# Binder swaps against 2-amino-4-hydroxy-6-hydroxymethyldihydropteridine diphosphokinase

The target was a bacterial 2-amino-4-hydroxy-6-hydroxymethyldihydropteridine diphosphokinase.

Target sequence: MRYAISLGSNDKSGEYLKKAIDALKKSGEIEKVSPVYETEPFETPCTENFLNACIILKTGMRPAELLDFTQGIERSLGRTSKGDKACRTIDIDILLAMDTIFYSRNLRIPHPELHRRGFFLVPLSDIAGGWIDPLTGKRIKELVEDLGNTGGIWKTGISLE

Starting minibinder sequence: MEITIKELAKLEASGSMKYLKMANEVLDRLDEIEDEGSEEYKELDRKFKAMEKLLKEKLKELQ

Computed backbone of the complex, before any changes:
């Protein structure tokens, strides 16, 4: 199955994004990696900017199994850097699955905030702009257009490839 | 609950998307509750499970 996955970190070196990608390679093939964006904090107590990127992961894992795997990565990386900030060290969010939707107490695919978050949609549109949100029938590029204002989001020179 | 894109299209064609909308609203409320041991959380969790069962039954009817 192919998944669209968002990576976010308050570490401006990009090291945590790189570590998350290396860990995700153990679950399957990373087919695409977006540019890295710097984003202003949104609906968070953190006052520091974030780095955000998206990937396309091809894996045999089903949604619940992939969630367990991504949460394991977050715990591993967060536990080693926790304690000095209210900001998140690494967030790994499952945004879309190509062939399915998923509904549980702990996981929703499509991500329930997908349509409202420029830090999801902007990097995702670079690598999956033609993908369809199955709940709205809209392409990711159309969701970016509907959002309108993407102020506070800038492409960086950091490469994850 | 995993729903394939083909199954979702069948729900849409039958006018049954309201069940997904209701399930999302319950999940939204569950996400707001910090105390998972509270009676409100437990009641909403039971409601979500009941809605999941209804969706599974509806999908079987649409096969």
């Amino acid at each position: 199955m192919r998944y669209a996955i968002s990576l976010g970190s308050n570490d401006k070196s990009g090291e945590y994004l790189k570590k998350a990608i290396d860990a995700l390679k153990k679950s399957g093939e990373i087919e695409k990696v977006s540019p890295v964006y710097e984003t202003e904090p949104f609906e968070t107590p953190c006052t520091e900017n974030f780095l955000n990127a998206c990937i396309i992961l091809k894996t045999g894992m089903r949604p619940a199994e992939l969630l367990d795997f991504t949460q394991g990565i977050e715990r591993s990386l967060g536990r080693t850097s926790k304690g000095d900030k209210a900001c998140r060290t690494i967030d790994i969010d499952i945004l879309l699955a190509m062939d399915t939707i998923f509904y549980s107490r702990n996981l929703r695919i499509p991500h329930p905030e997908l349509h409202r978050r420029g830090f999801f949609l902007v990097p995702l549109s670079d690598i999956a702009g033609g993908w369809i949100d199955p709940l709205t029938g809209k392409r990711i590029k159309e969701l970016v257009e509907d959002l309108g204002n993407t102020g506070g989001i800038w492409k960086t020179g950091i490469s994850l490839e | 609950m995993e729903i394939t894109i083909k199954e979702l299209a069948k729900l849409e064609a039958s006018g049954s998307m309201k069940y997904l909308k209701m399930a999302n609203e319950v999940l939204d409320r569950l996400d707001e509750i910090e105390d998972e041991g509270s009676e409100e959380y437990k009641e909403l969790d039971r409601k979500f499970k009941a809605m999941e069962k209804l969706l599974k039954e509806k999908l079987k009817e649409l096969q």

All structures and binding outcomes described here were computed, not measured.

## Step 1: N24D+D28W

N24D+D28W, in the binder's second helix, was strongly disfavored by the calculation. Asn24 had hydrogen-bonded to target Tyr103 and Arg108; aspartate traded those bonds for a salt bridge with Arg108. Trp28 only grazed that arginine, suggesting that a neutral ring poorly replaced the Asp28 salt bridge. The starting sequence remained the working design.

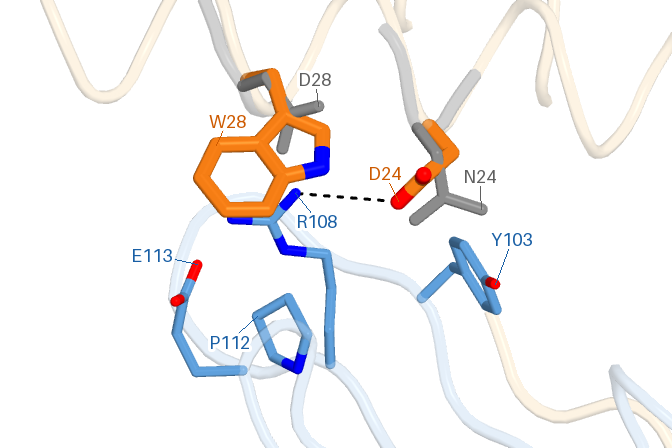
N24D+D28W near target Tyr103 and Arg108, with old side chains gray, new ones orange and target residues blue. These views use one predicted model apiece and draw its polar contacts as dashes; a bond that most other predictions lack is treated as absent in the text.

## Step 2: L27F+D45Q

The predicted effect of L27F+D45Q was strongly negative. In the second helix, Leu27 had packed against target Tyr103 and Arg108, whereas phenylalanine left Tyr103 for Ser104 and Arg105, perhaps fitting less well. In the third helix, neutral Gln45 gave up the salt bridge to target Arg105.

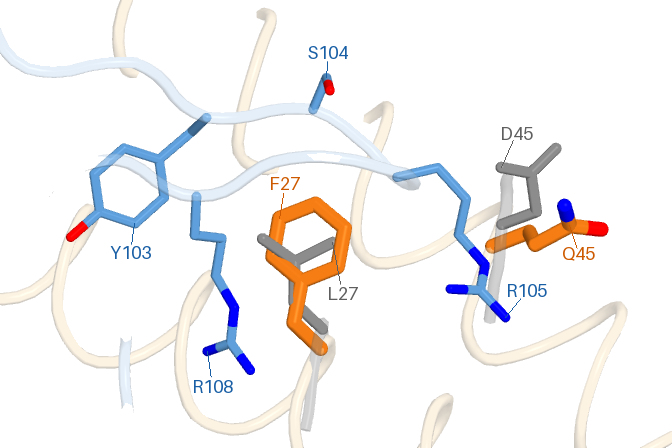
L27F+D45Q beside target Tyr103, Ser104, Arg105 and Arg108.

## Step 3: L20A+F48T

The calculation strongly disfavored L20A+F48T, and no reliable complex emerged. Leu20, in the second helix, had covered target Ile101 and Tyr103, while Phe48, in the third, lay against Ser104 and Arg105. Shrinking both probably removed too much nonpolar surface.

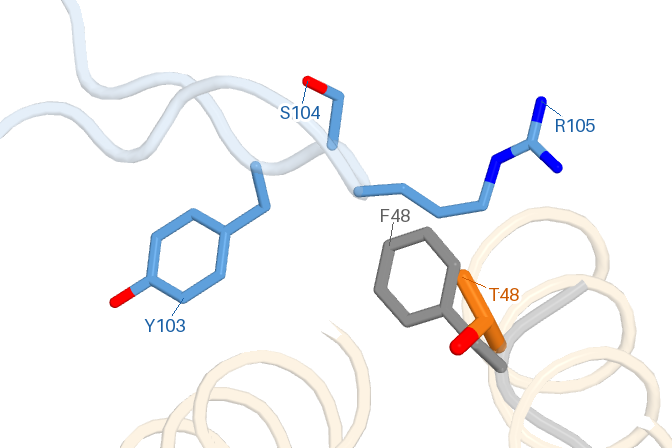
F48T, overlaid on the earlier design's pose, near target Tyr103, Ser104 and Arg105.

## Step 4: I5V+N24G

I5V+N24G left the prediction essentially unchanged and was not adopted. In the first helix, Val5 kept its backbone bond to target Asp99 but lost isoleucine's packing on Thr100 and Pro134. Gly24 retained only a backbone bond to target Arg108. Either these losses mattered little or the swaps offset each other.

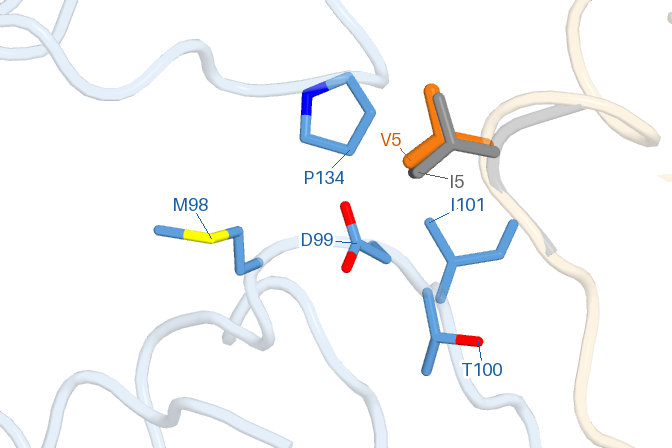
I5V near target Asp99, Thr100 and Pro134.

## Step 5: L8W+L20K

L8W+L20K had a large negative predicted effect, leaving the binder's placement uncertain. Leu8, in the first helix, had packed on target Ile101 and Pro134, and Leu20 also touched Ile101. A bulky indole could have crowded this nonpolar patch, and lysine's charge would be costly to bury there.

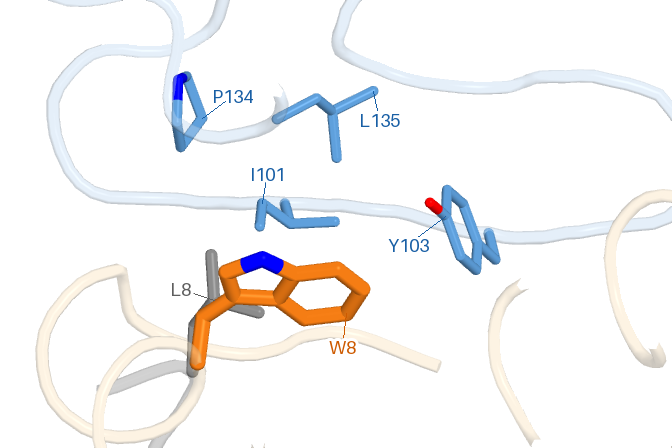
L8W beside target Ile101, Tyr103, Pro134 and Leu135.

## Step 6: I3M+D28R

I3M+D28R was heavily disfavored, with no dependable pose. Ile3, in the binder's N-terminal strand, had paired with and packed against target Ile101. Methionine lacks the β-branching that suits strands, while Arg28 replaced an acidic partner of target Arg108 with a like charge. Either could have contributed.

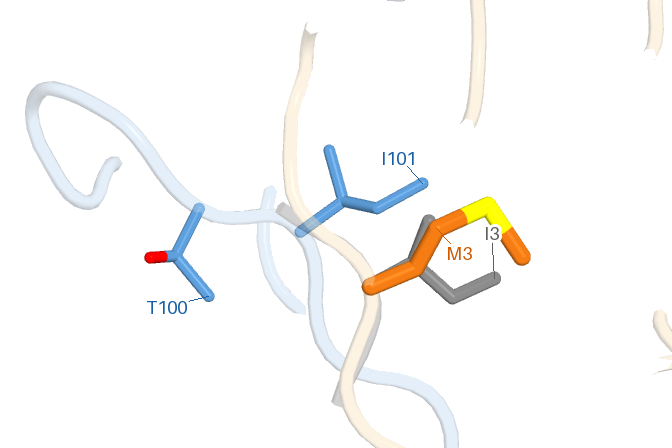
I3M beside target Thr100 and Ile101.

## Step 7: I3V+F48Y

For I3V+F48Y, the predicted effect was negative. Val3 preserved isoleucine's contacts with target Thr100 and Ile101. Tyr48 exchanged packing on target Ser104 and Arg105 for a hydrogen bond to the Tyr103 backbone. That may have been a poor trade, although the smaller valine could also have mattered.

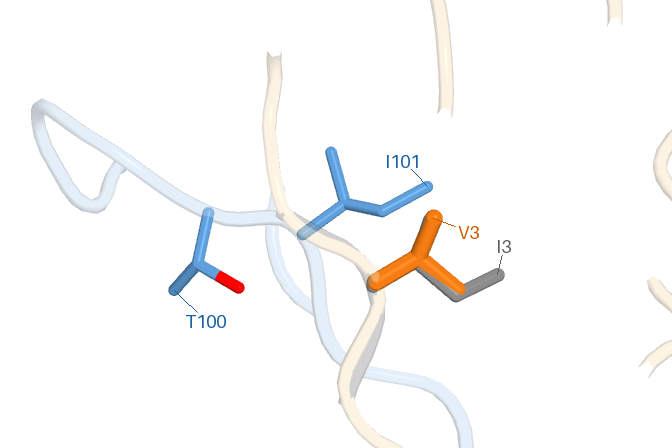
I3V beside target Thr100 and Ile101.

## Step 8: M1K+E2Q

The calculation strongly disfavored M1K+E2Q, in the binder's strand, and could not place the variant reliably. Met1 had bonded to target Tyr103 through its backbone, which lysine could in principle also do. Glu2 had formed a salt bridge with target Arg62, so making this end more positive plausibly spoiled the charge match.

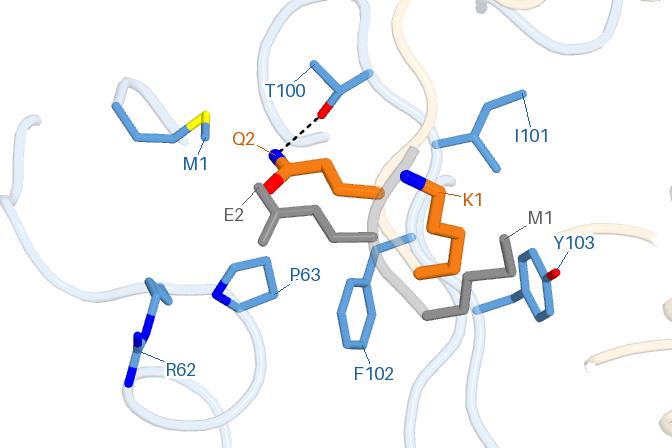
M1K+E2Q near target Arg62, Thr100, Phe102 and Tyr103.

## Step 9: L8V+L27Y

A large negative effect was predicted for L8V+L27Y. The shorter Val8 still touched target Ile101 but no longer reached Pro134. Tyr27 gained hydrogen bonds to the backbone of target Ser104 and Arg105 but, like phenylalanine earlier, left Tyr103. The new bonds apparently did not compensate for lost packing.

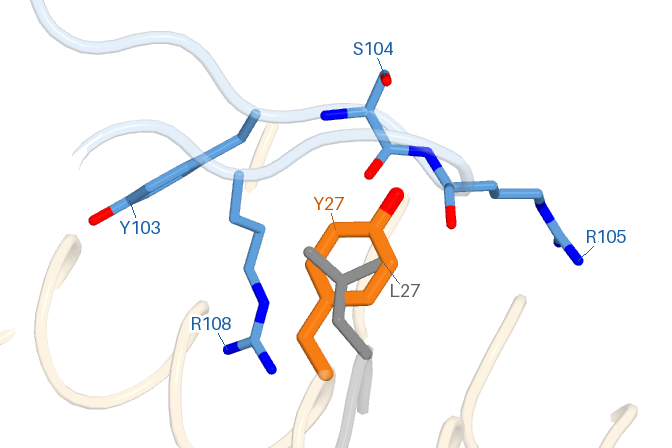
L27Y beside target Tyr103, Ser104, Arg105 and Arg108.

## Step 10: D28E+D45T

D28E+D45T was disfavored by the calculation. Glu28 kept the charge but lost the salt bridge to target Arg108, suggesting that side-chain length mattered too. Thr45 no longer engaged target Arg105, and binder Asn24 lost its bond to Tyr103 and its backbone bond to Arg108.

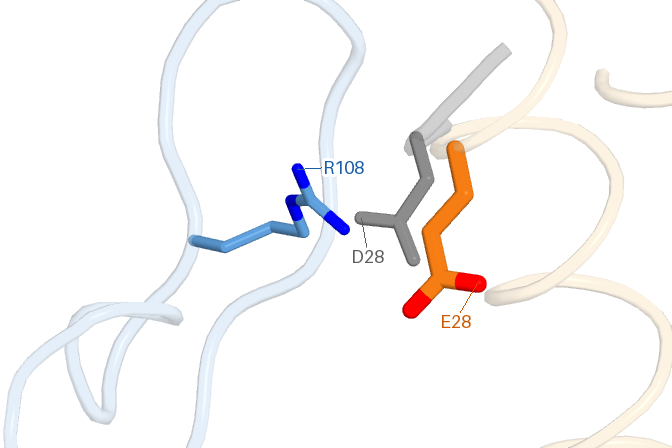
D28E near target Arg108.

## Step 11: T4R+I5Y

The predicted effect of T4R+I5Y was negative. In the binder's strand, Thr4 had only brushed the target; arginine hydrogen-bonded to target Thr100 but brought positive charge near Arg62. Tyr5 kept isoleucine's contacts and added a bond to the target's Ala97 backbone. Repulsion may have outweighed these gains, along with the loss of the bonds from binder Glu2 and Ile3 to Thr100.

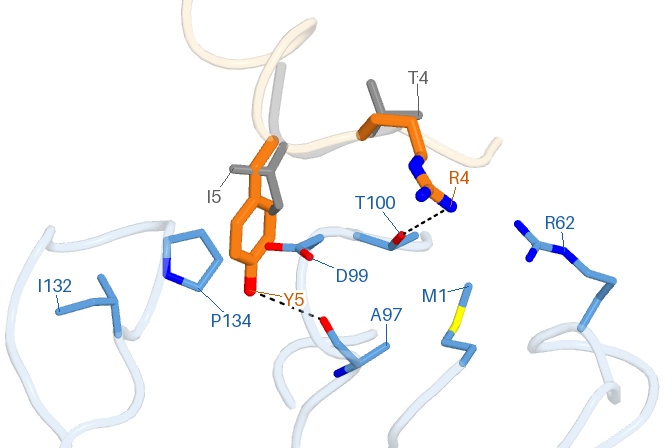
T4R+I5Y near target Arg62, Ala97, Asp99, Thr100 and Pro134.

## Step 12: L20K+N24L

L20K+N24L was strongly disfavored and gave no trustworthy arrangement. Leucine could not reproduce Asn24's side-chain hydrogen bonds, but glycine had been tolerated there in step 4. Suspicion therefore fell more on Lys20, again a charge in place of a leucine that had covered target Ile101 and Tyr103.

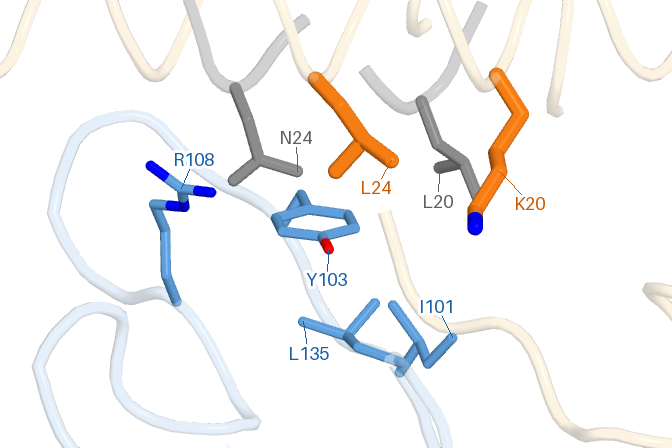
L20K+N24L near target Ile101, Tyr103, Arg108 and Leu135.

## Step 13: N24Y+L30E

The calculation disfavored N24Y+L30E, both in the second helix. Tyr24 packed on target Tyr103 and Leu135 but lost asparagine's hydrogen bonds. Glu30 formed a salt bridge with target Arg105, which leucine had only skimmed. Elsewhere, binder Glu2 lost its bond to target Thr100 and Phe48 shifted from Ser104 to Tyr103. These mixed changes did not clearly explain the result.

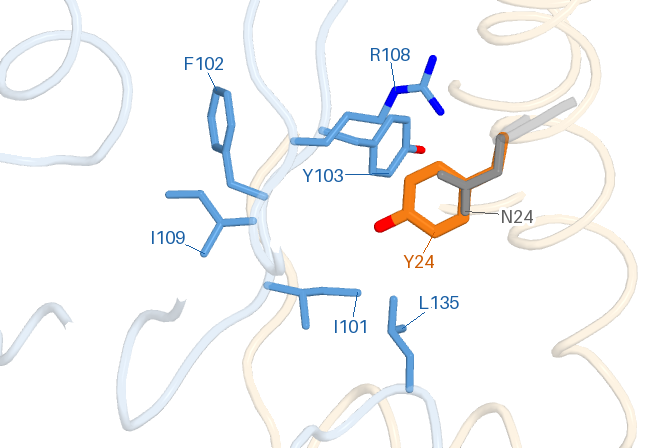
N24Y near target Tyr103, Arg108 and Leu135.

## Step 14: E12Q+N24G

The predicted effect of E12Q+N24G was positive, and this variant became the working design. In the first helix, Glu12 had made no lasting contact, and glutamine only grazed target Pro134. Gly24 again kept just the backbone bond to target Arg108. The contacts offered no clear explanation, and because N24G had also appeared in a neutral pair, neither swap could be credited alone.

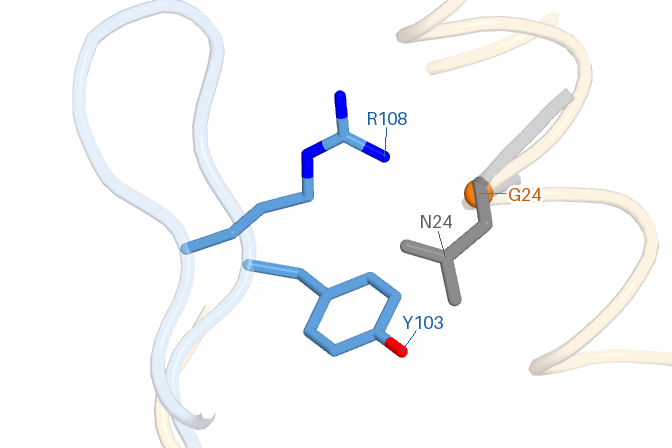
N24G beside target Tyr103 and Arg108.

## Step 15: L8V+F48L

Relative to the new working design, L8V+F48L was strongly disfavored. Val8 again fell short of target Pro134, and Leu48 lost phenylalanine's packing on Ser104. Binder Leu20 also left target Tyr103, although Ala23 gained contact with it. The smaller side chains probably loosened the fit.

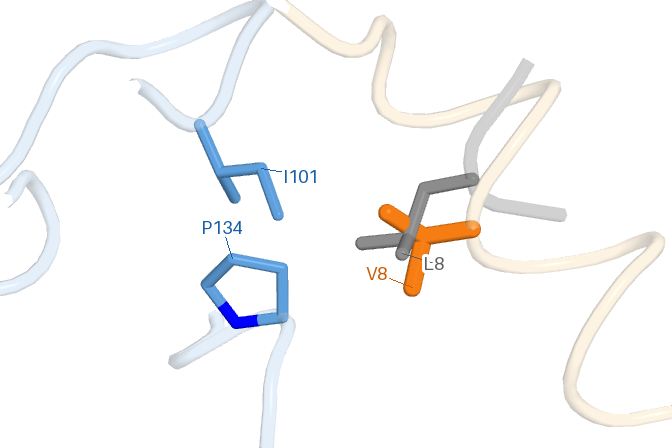
L8V near target Ile101 and Pro134.

## Step 16: I3L+D28K

I3L+D28K produced a large negative predicted effect. Leu3 still paired with target Ile101 but lost the backbone bond to Thr100. Lys28 could not form aspartate's salt bridge with target Arg108, and the bond from binder Gly24 to that arginine also disappeared. Both the strand and the helix thus seemed less well anchored.

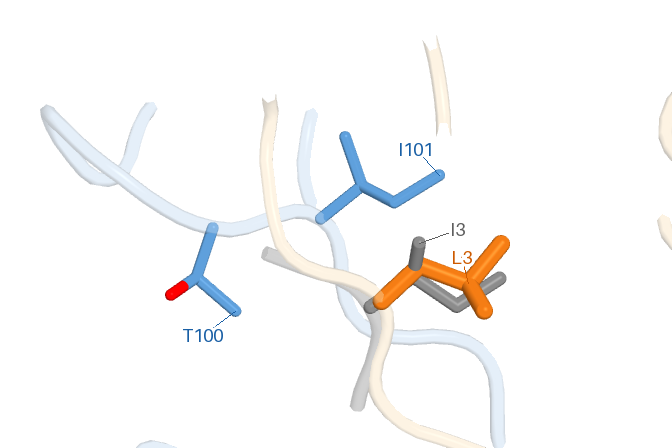
I3L beside target Thr100 and Ile101.

## Step 17: L27K+Y41T

The calculation heavily disfavored L27K+Y41T and found no convincing pose. Leu27 had lain against target Tyr103, Ser104, Arg105 and Arg108, so lysine would put positive charge near the arginines. In the third helix, threonine was probably too short to maintain Tyr41's packing and hydrogen bond with target Arg105.

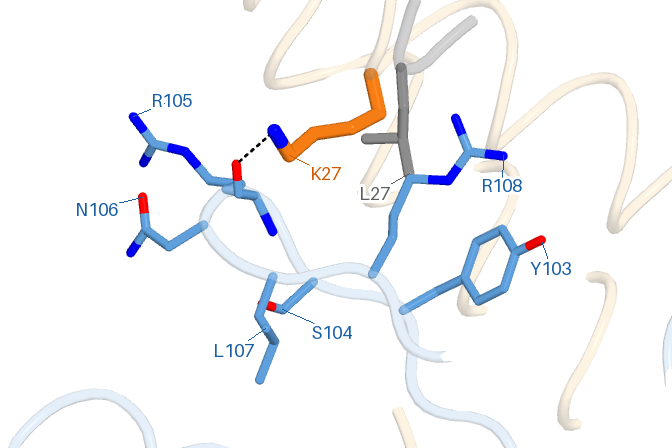
L27K near target Tyr103, Ser104, Arg105 and Arg108.

## Step 18: V26A+D45S

V26A+D45S was favored by the calculation and became the working design. Position 26, in the second helix, made no persistent target contact before or after. Ser45 gave up the salt bridge to target Arg105, while binder Phe48 gained packing on Tyr103. Smaller side chains may have let the helices settle differently, but the contacts did not establish a cause.

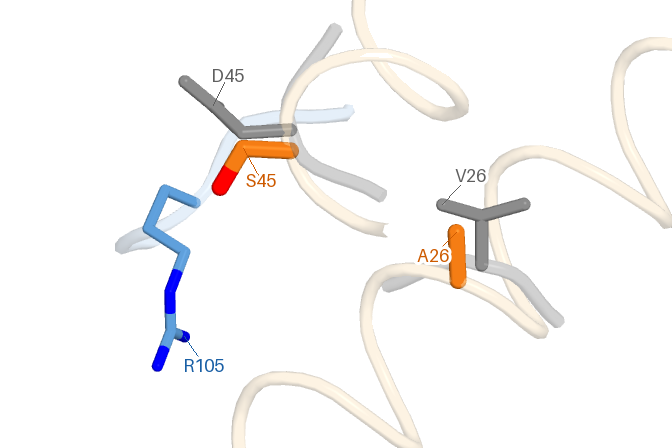
V26A+D45S with target Arg105.

## Final design

The best design carried E12Q+N24G+V26A+D45S. It was favored over the start, and its interface was predicted with confidence.

Final sequence: MEITIKELAKLQASGSMKYLKMAGEALDRLDEIEDEGSEEYKELSRKFKAMEKLLKEKLKELQ

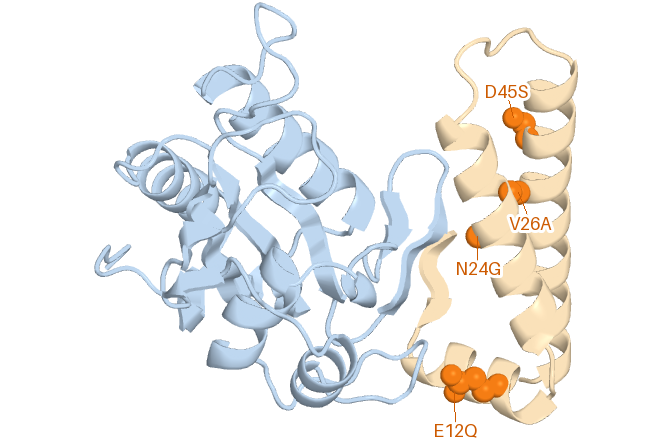
The final complex, with the target pale blue, the binder pale orange and side chains that differ from the start as orange spheres.

## What the predictions favor against this target

Swaps were always paired, so preferences at single positions are inferences. The predictions favor a binder strand that pairs with the target: binder Met1, Ile3 and the adjoining Ile5 made backbone bonds to target Tyr103, Ile101 and Asp99, respectively. They favor isoleucine at position 3 and acidic Glu2 opposite target Arg62, without added positive charge nearby.

Nonpolar packing was best served by binder Leu8, Leu20 and Leu27 against target Ile101, Tyr103 and Pro134, with Phe48 against Tyr103 and Ser104. Around the target's arginines, the predictions favor the short acid Asp28 for Arg108, and the best design also used Asp31 for both Arg105 and Arg108 and Tyr41 for Arg105. Small residues were accepted at binder positions 24, 26 and 45, and the Asp45 salt bridge was dispensable.

The predictions argue against shrinking Leu8, Leu20 or Phe48, placing aromatic rings at positions 8 or 27, and introducing positive charge at 20, 27 or 28. Added polar contacts did not rescue variants that disturbed the existing fit.